# Minibinder edits against the ribonuclease P protein component

The target was the ribonuclease P protein component from a Planctomycetota bacterium.

Target sequence: MWDSPSYAPGKPLYLVEMVGSLRNKPNGFPPWARVRHQRDFDRVWREGRRARGSQLVVIAVENQMGITRLGLSVGKKVWPGAVQRNHVKRIMREGFRLSYDQLPKGVDLVLIAAKPKLRPQLASLQEELVHLSHKAHRRYREAQVAALPVNSLPTSTKTQGESC

Starting binder: DEEEDEEEIMERFERAMDRMFRRLDEAQDAFARARASGGGPSSEERDRFWARFKQRFEEFFEEYDDIFDELLERRRRQ

Structure prediction before any mutation:
Amino acid sequence: MWDSPSYAPGKPLYLVEMVGSLRNKPNGFPPWARVRHQRDFDRVWREGRRARGSQLVVIAVENQMGITRLGLSVGKKVWPGAVQRNHVKRIMREGFRLSYDQLPKGVDLVLIAAKPKLRPQLASLQEELVHLSHKAHRRYREAQVAALPVNSLPTSTKTQGESC
Amino acid sequence: DEEEDEEEIMERFERAMDRMFRRLDEAQDAFARARASGGGPSSEERDRFWARFKQRFEEFFEEYDDIFDELLERRRRQ
Repeated sequence: MWDSPSYAPGKPLYLVEMVGSLRNKPNGFPPWARVRHQRDFDRVWREGRRARGSQLVVIAVENQMGITRLGLSVGKKVWPGAVQRNHVKRIMREGFRLSYDQLPKGVDLVLIAAKPKLRPQLASLQEELVHLSHKAHRRYREAQVAALPVNSLPTSTKTQGESC
Repeated sequence: DEEEDEEEIMERFERAMDRMFRRLDEAQDAFARARASGGGPSSEERDRFWARFKQRFEEFFEEYDDIFDELLERRRRQ
């Protein structure tokens, strides 16, 4: 179904705006906004920095693409069952799409459920996604600064007196 | 046997995840500093670490998925 009127629970503001324009763009974010290749997921795990909340863990790494991309790390055999897992994925994608302009730019974000049996709610997950994405991105940038050569590192490179 | 309730299992899960992520942070920081100093583990050693970490994380999540499935089945049978 390319035209889904049930995007957001209870508050279809974007649905009203989208009814006239969404007949050609059903579900949301384009394929180029997805982290889909294994090597890109591996890079996010290897180089990315994380922030954890009550519903999500968000991992962020800068990319060189000028866009922000979403990857979901919710396996088919991972908790909960397939129906609930697909529901969690749908809420995560919707939260990303609805908050895209508020997310850090030029990053790959991988989302992980912060707990087994997660039962997400769009509004709170969306708030958490925005908050954690910026927190993870800041941690990523701080880690890049802390990795400078020794002669450019003060003896205290932690964030103590550092807000460079 | 002694039954942990759902909340206790969640607390164990969260603490274990925090420990794994703390280890990951420490390794990432150590590798970055070693590279900046021109030393550190070989690329083969780094690749092995990341592969092992990823595998352990997947096993961790699968383990708790099984634990919660057992909990839910017990509640349905009783």

All structures here were computer models, and the binding outcomes were predicted from them rather than measured.

## Asp25Ser and Tyr64Phe

Compared with the starting design, Asp25Ser with Tyr64Phe produced far looser predicted binding. Asp25, on the binder's first helix, had formed a salt bridge with target Arg50, while Tyr64, on the second, had no steady contact. The mutant could not be placed reliably. Losing the charge was a plausible cause, though neither edit was tested alone.

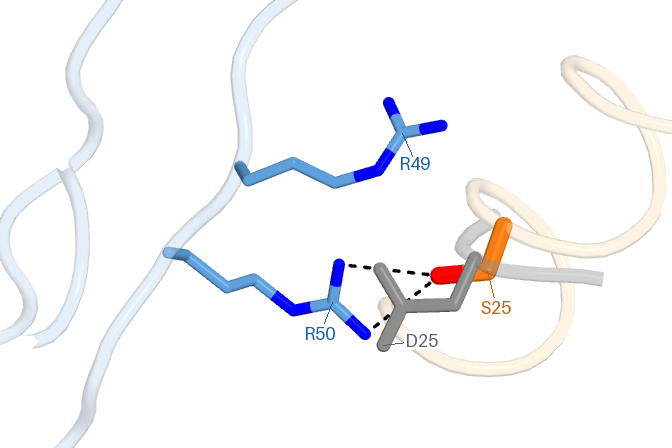
Asp25Ser near target Arg49 and Arg50, with the old side chain gray, the new one orange and target residues blue. The close-ups each come from a single predicted structure, whose polar contacts are dashed; the text follows the consensus of the predictions, so the two can differ.

## Phe13Lys and Tyr64Ser

For the Phe13Lys and Tyr64Ser mutant, expected binding was weaker than the running best's. The first-helix Phe13 ring had rested against target Lys115 and Pro116. Lysine kept only Pro116, Ser64 grazed target Leu72, and the binder sat differently. A positive charge may have suited this lysine-bearing loop poorly.

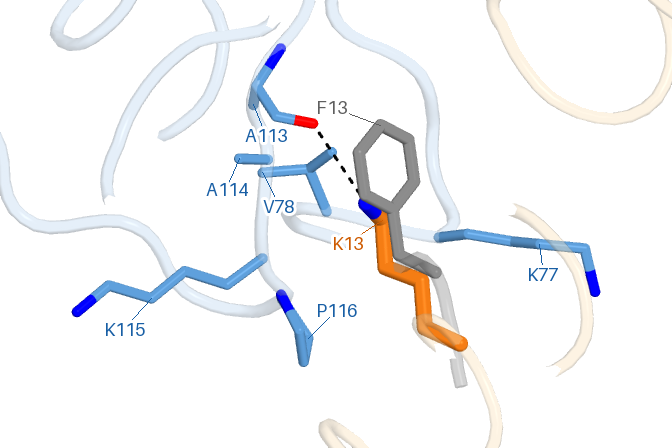
Phe13Lys near target Lys115 and Pro116, with the old binder laid onto the new pose.

## Phe61Met

When Phe61Met was introduced, the modelled complex was tighter. The second-helix phenylalanine had touched target Val78 and Ile112, whereas methionine touched only Val78. The contacts did not explain the gain, although a flexible hydrophobic chain might have fitted better than a rigid ring. This became the running best.

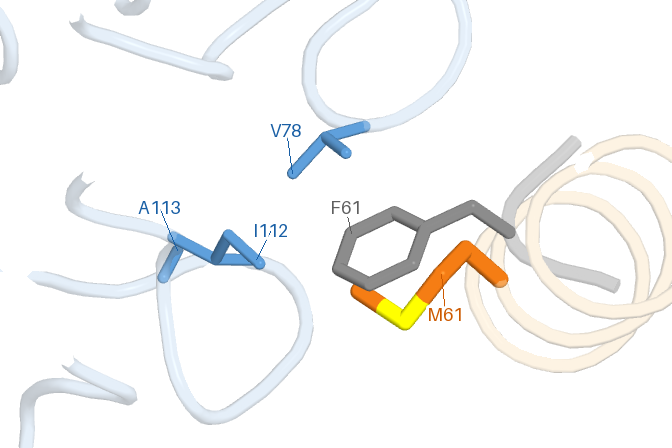
Phe61Met beside target Val78, Ile112 and Ala113.

## Phe13Met and Ala36Val

Once Phe13Met and Ala36Val were introduced, the design became a far weaker predicted binder. Phe13 had covered target Ala114, Lys115 and Pro116, and Ala36, on the first helix, had brushed target Ala147 and Pro149. Valine is less comfortable in helices than alanine, but with no trustworthy model of the complex, the cause stayed open.

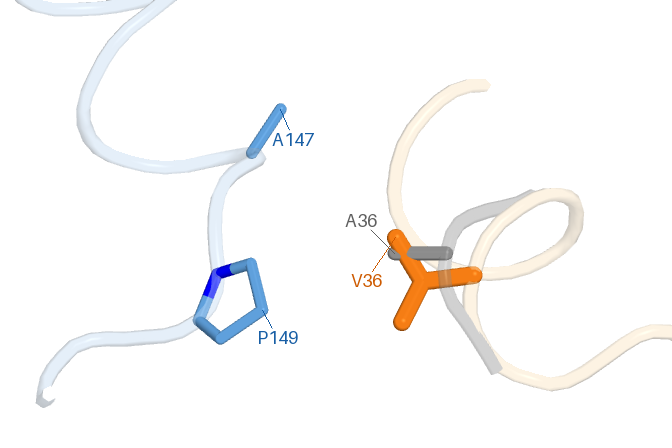
Ala36Val near target Ala147 and Pro149.

## Phe21Tyr and Asp25Glu

In predicted binding, the Phe21Tyr and Asp25Glu mutant badly underperformed the running best. On the first helix, Phe21 had lain against target Arg50 and Val57, while Asp25 had paired with target Arg50 and Arg139. No dependable arrangement emerged. Either the added hydroxyl or the longer acid could have upset a close fit.

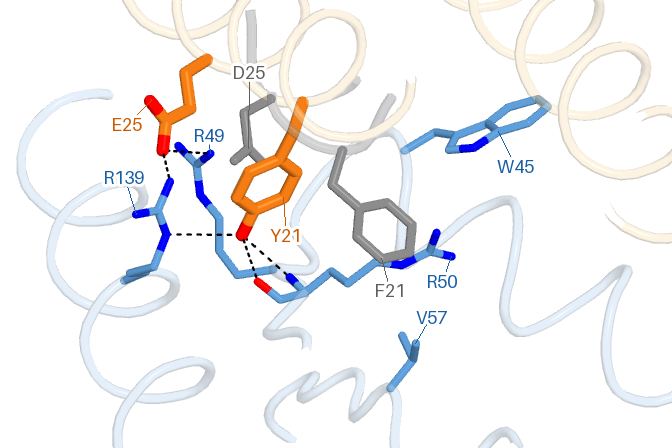
Phe21Tyr and Asp25Glu among target Trp45, Arg49, Arg50, Val57 and Arg139.

## Met10Glu and Phe13Asp

Met10Glu with Phe13Asp produced much looser computed binding than the running best. Both original first-helix residues had leaned on target Lys115 and Pro116. The binder shifted, with Glu10 forming a salt bridge to target Lys117 and Asp13 another to target Lys77. Those charge pairs apparently could not replace the hydrophobic cover on the loop.

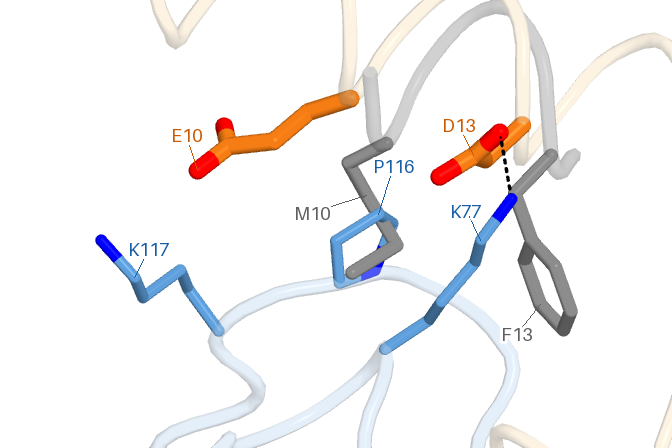
Met10Glu and Phe13Asp near target Lys77, Pro116 and Lys117, with the old binder laid onto the new pose.

## Arg23Glu

For Arg23Glu, expected binding was on par with the running best's. Neither side chain at this first-helix position held a steady target contact, which probably explained why reversing the charge mattered so little. The edit was not kept.

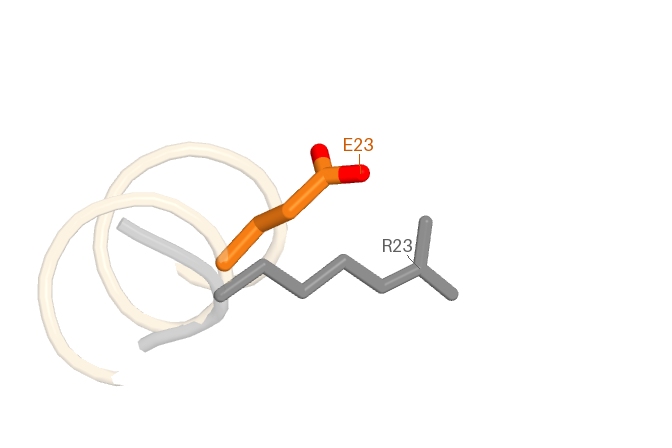
Arg23Glu, with no target residue close enough to draw.

## Trp50Phe and Lys54Arg

When Trp50Phe and Lys54Arg were introduced on the second helix, the predicted complex was tighter. Trp50 had contacted target Asp42 and Trp45, whereas Phe50 lay against target Arg46. Lys54 had only skimmed target Gln38, but Arg54 reached target Phe41 and Trp45.

Arginine's flat, charged tip suits aromatic neighbours, and the smaller ring may have made room for it. Binder Asp25 also gained a salt bridge to target Arg49, while binder Met61 left target Val78. Both edits were carried forward, their separate contributions unknown.

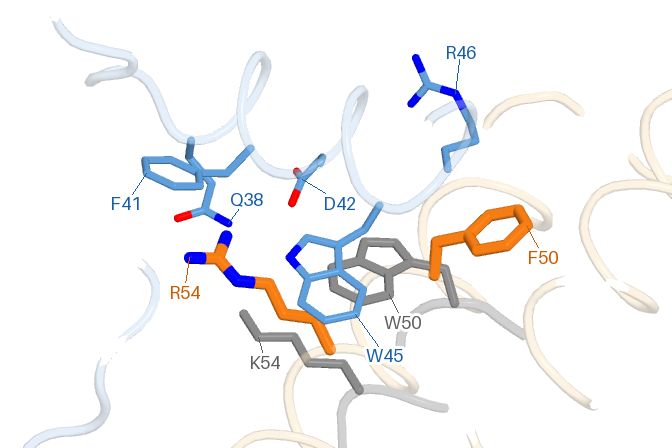
Trp50Phe and Lys54Arg near target Phe41, Asp42, Trp45 and Arg46.

## Phe13Met and Arg22Met

With Phe13Met and Arg22Met, the design became neither a tighter nor a weaker predicted binder, and neither edit was kept. Met13 retained target Lys115 and Pro116 but lost Ala114, and binder position 22 stayed out of steady contact. Position 13 therefore seemed not to need a ring. This cast some suspicion on Ala36Val in the earlier pair, though the background had since changed.

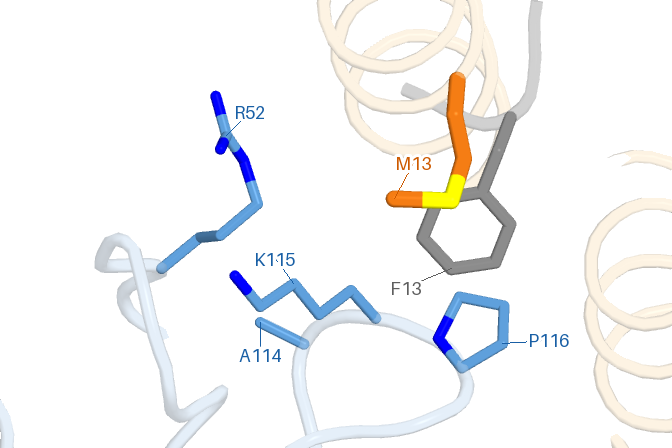
Phe13Met near target Ala114, Lys115 and Pro116.

## Glu14Gln and Phe57Met

The Glu14Gln and Phe57Met mutant underperformed the running best in predicted binding. First-helix Glu14 had touched target Arg52 and made a backbone hydrogen bond with it, but glutamine hardly reached it. Second-helix Phe57 had spanned target Trp45 and Ile112, while methionine kept only Trp45. Either loss could have mattered, as could the vanished salt bridge between binder Asp25 and target Arg49.

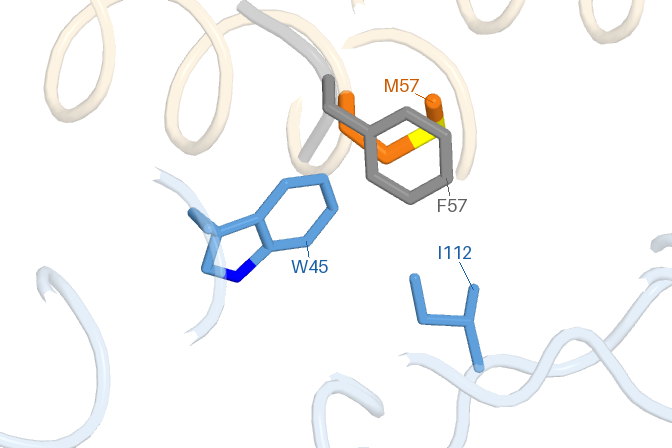
Phe57Met beside target Trp45 and Ile112.

## Phe13Leu and Asp65Ser

Phe13Leu with Asp65Ser produced tighter modelled binding than the running best. Leucine gave up target Ala114 but kept a hydrophobic face against Lys115 and Pro116. On the second helix, Asp65 had formed a salt bridge with target Arg85, whereas serine nestled against target Pro116 and hydrogen-bonded to Lys117.

Binder Met61 also picked up target Val78 and Lys115, and binder Glu14 gained a salt bridge to target Arg52. The smaller side chains may together have let the loop settle closer. Both joined the running best.

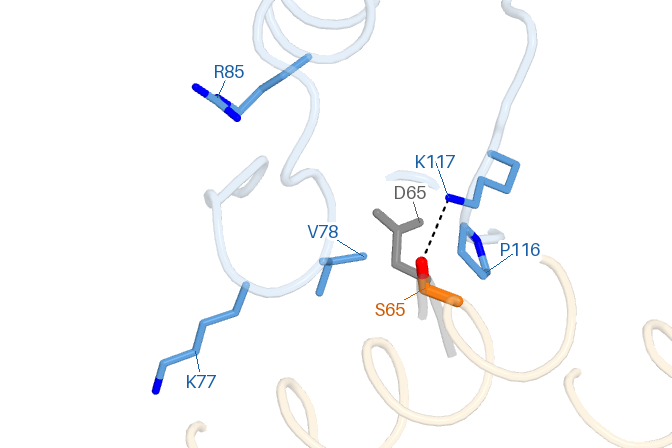
Asp65Ser near target Arg85, Pro116 and Lys117.

## Asp18Val and Asp25Ala

For Asp18Val with Asp25Ala, expected binding was far weaker than the running best's. First-helix Asp18 had paired with target Arg52, and Asp25 with target Arg49 and Arg50. The uncharged replacements only grazed Arg52 and Arg50, respectively, and binder Glu14 lost Arg52 too. This basic strand was probably left short of acidic partners.

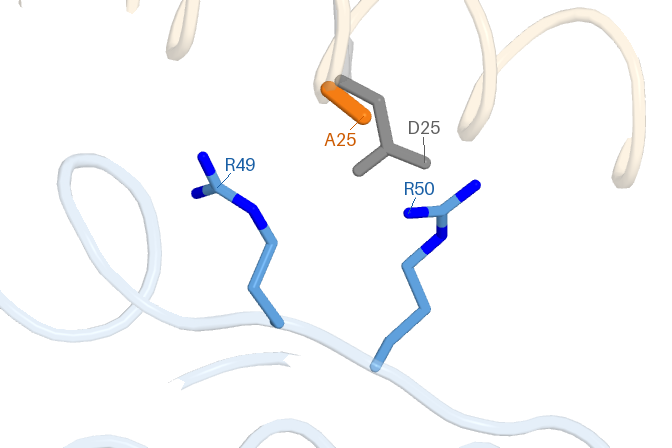
Asp25Ala near target Arg49 and Arg50.

## Asp25Glu and Phe57Glu

When Asp25Glu and Phe57Glu were introduced, the predicted complex was much weaker, and the binder's placement was uncertain. The edits lengthened the acid serving target Arg49 and Arg50 and replaced the ring against target Trp45 and Ile112 with a charge. Burying a carboxylate there would likely be costly, so Glu25 could not be judged separately.

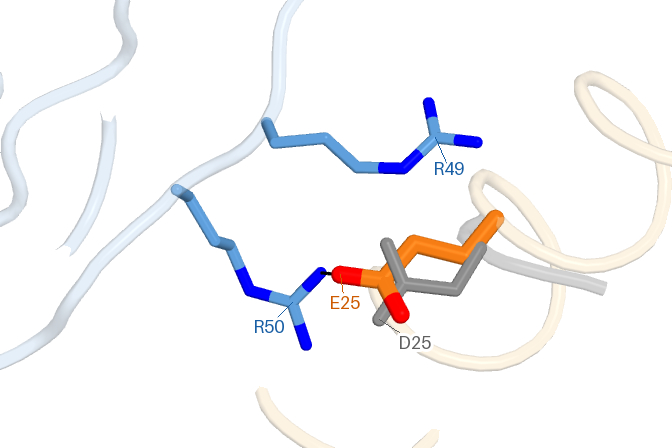
Asp25Glu near target Arg49 and Arg50.

## Ala36Phe and Ser65Gln

Once Ala36Phe and Ser65Gln were introduced, the design became a weaker predicted binder. Ala36 had touched target Pro149, and phenylalanine added Ala147. Gln65 lay against target Pro116 and Lys117 but lacked serine's hydrogen bond to Lys117. That loss, or the extra bulk at either site, may have outweighed the added contact.

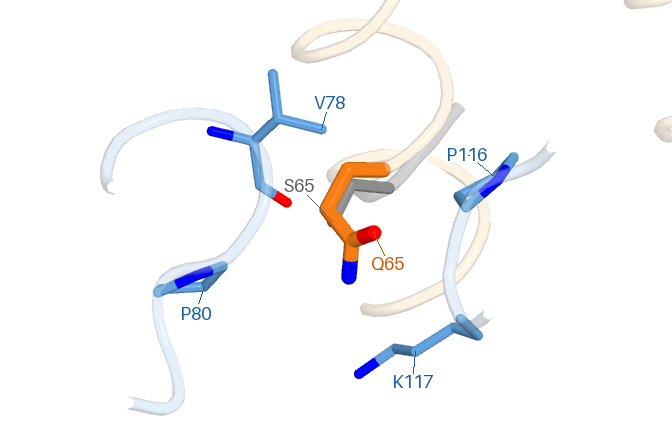
Ser65Gln near target Val78, Pro116 and Lys117.

## Glu14Asn and Asp25Arg

The Glu14Asn and Asp25Arg mutant's predicted binding fell far below the running best's. Asn14 traded the salt bridge with target Arg52 for a hydrogen bond. Arg25 made only glancing contact with target Arg49 and Arg50, where repulsion presumably replaced aspartate's attraction.

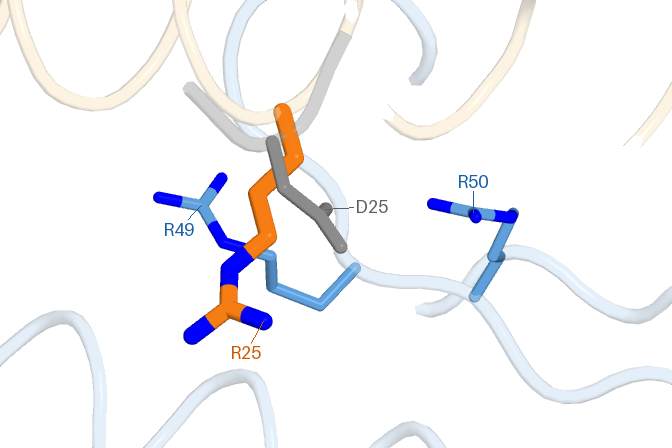
Asp25Arg near target Arg49 and Arg50.

## Glu14Asn and Asp25His

Glu14Asn with Asp25His produced far looser computed binding than the running best. Asn14 again hydrogen-bonded to target Arg52. His25 touched target Arg49 and Arg50 and hydrogen-bonded to the latter, while binder Gln28 lost its own bond to Arg50. Neutral polar contacts seemed poor substitutes for the salt bridges.

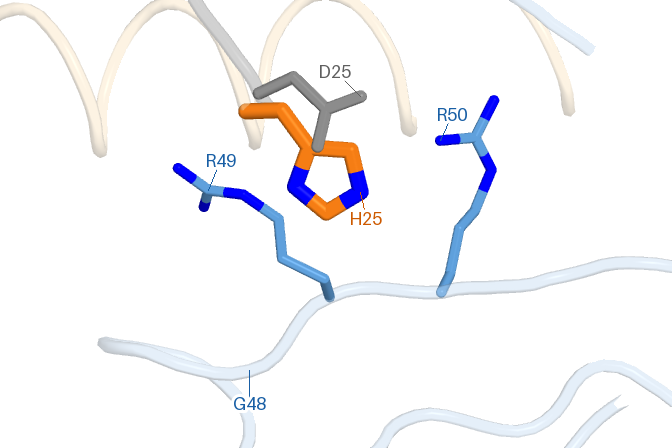
Asp25His near target Gly48, Arg49 and Arg50.

## Asp25Ala

For Asp25Ala alone, expected binding was weaker than the running best's. Alanine lost the salt bridges to target Arg49 and Arg50, and binder Glu14 lost its bridge to target Arg52. This isolated the value of Asp25. The drop was smaller than with Asp18Val included, suggesting that Asp18 contributed too.

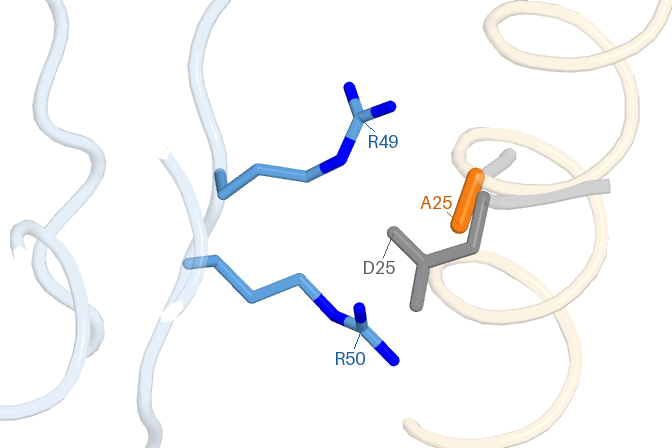
Asp25Ala on its own, near target Arg49 and Arg50.

## What the predictions favored

The best design carried Phe13Leu, Trp50Phe, Lys54Arg, Phe61Met and Asp65Ser. Its interface was confidently modelled, and its predicted binding far exceeded the starting design's.

Final binder: DEEEDEEEIMERLERAMDRMFRRLDEAQDAFARARASGGGPSSEERDRFFARFRQRFEEFMEEYSDIFDELLERRRRQ

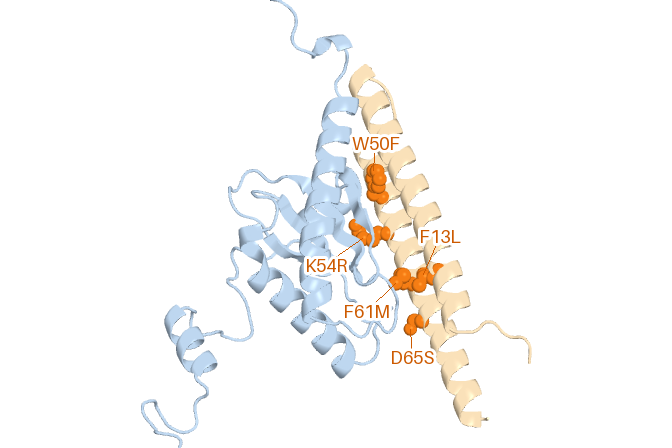
The final complex, with the target pale blue, the binder pale orange and the changed side chains as orange spheres.

The predictions favored acids on the binder's first helix facing the target's arginine-rich strand: Glu14 and Asp18 for Arg52, and Asp25 and Asp29 for Arg49, with Asp25 also serving Arg50. Binder Gln28 added hydrogen bonds nearby. The evidence was clearest for Asp25, since every mutant replacing it fared worse.

Around target Trp45, Val57 and Ile112, the favored design kept hydrophobic binder residues Phe21, Leu24, Phe53 and Phe57, with Phe50 and Arg54 against the target helix. Near target Val78 and the Lys115 to Lys117 loop, the models preferred hydrophobic side chains at binder positions 10, 13 and 61, with methionine beating phenylalanine at 61, alongside a small, polar Ser65.

The changes to avoid, mostly inferred from paired edits, were removing the acids facing the strand, putting charges at binder positions 10, 13 or 57, and enlarging binder Ala36 or Ser65.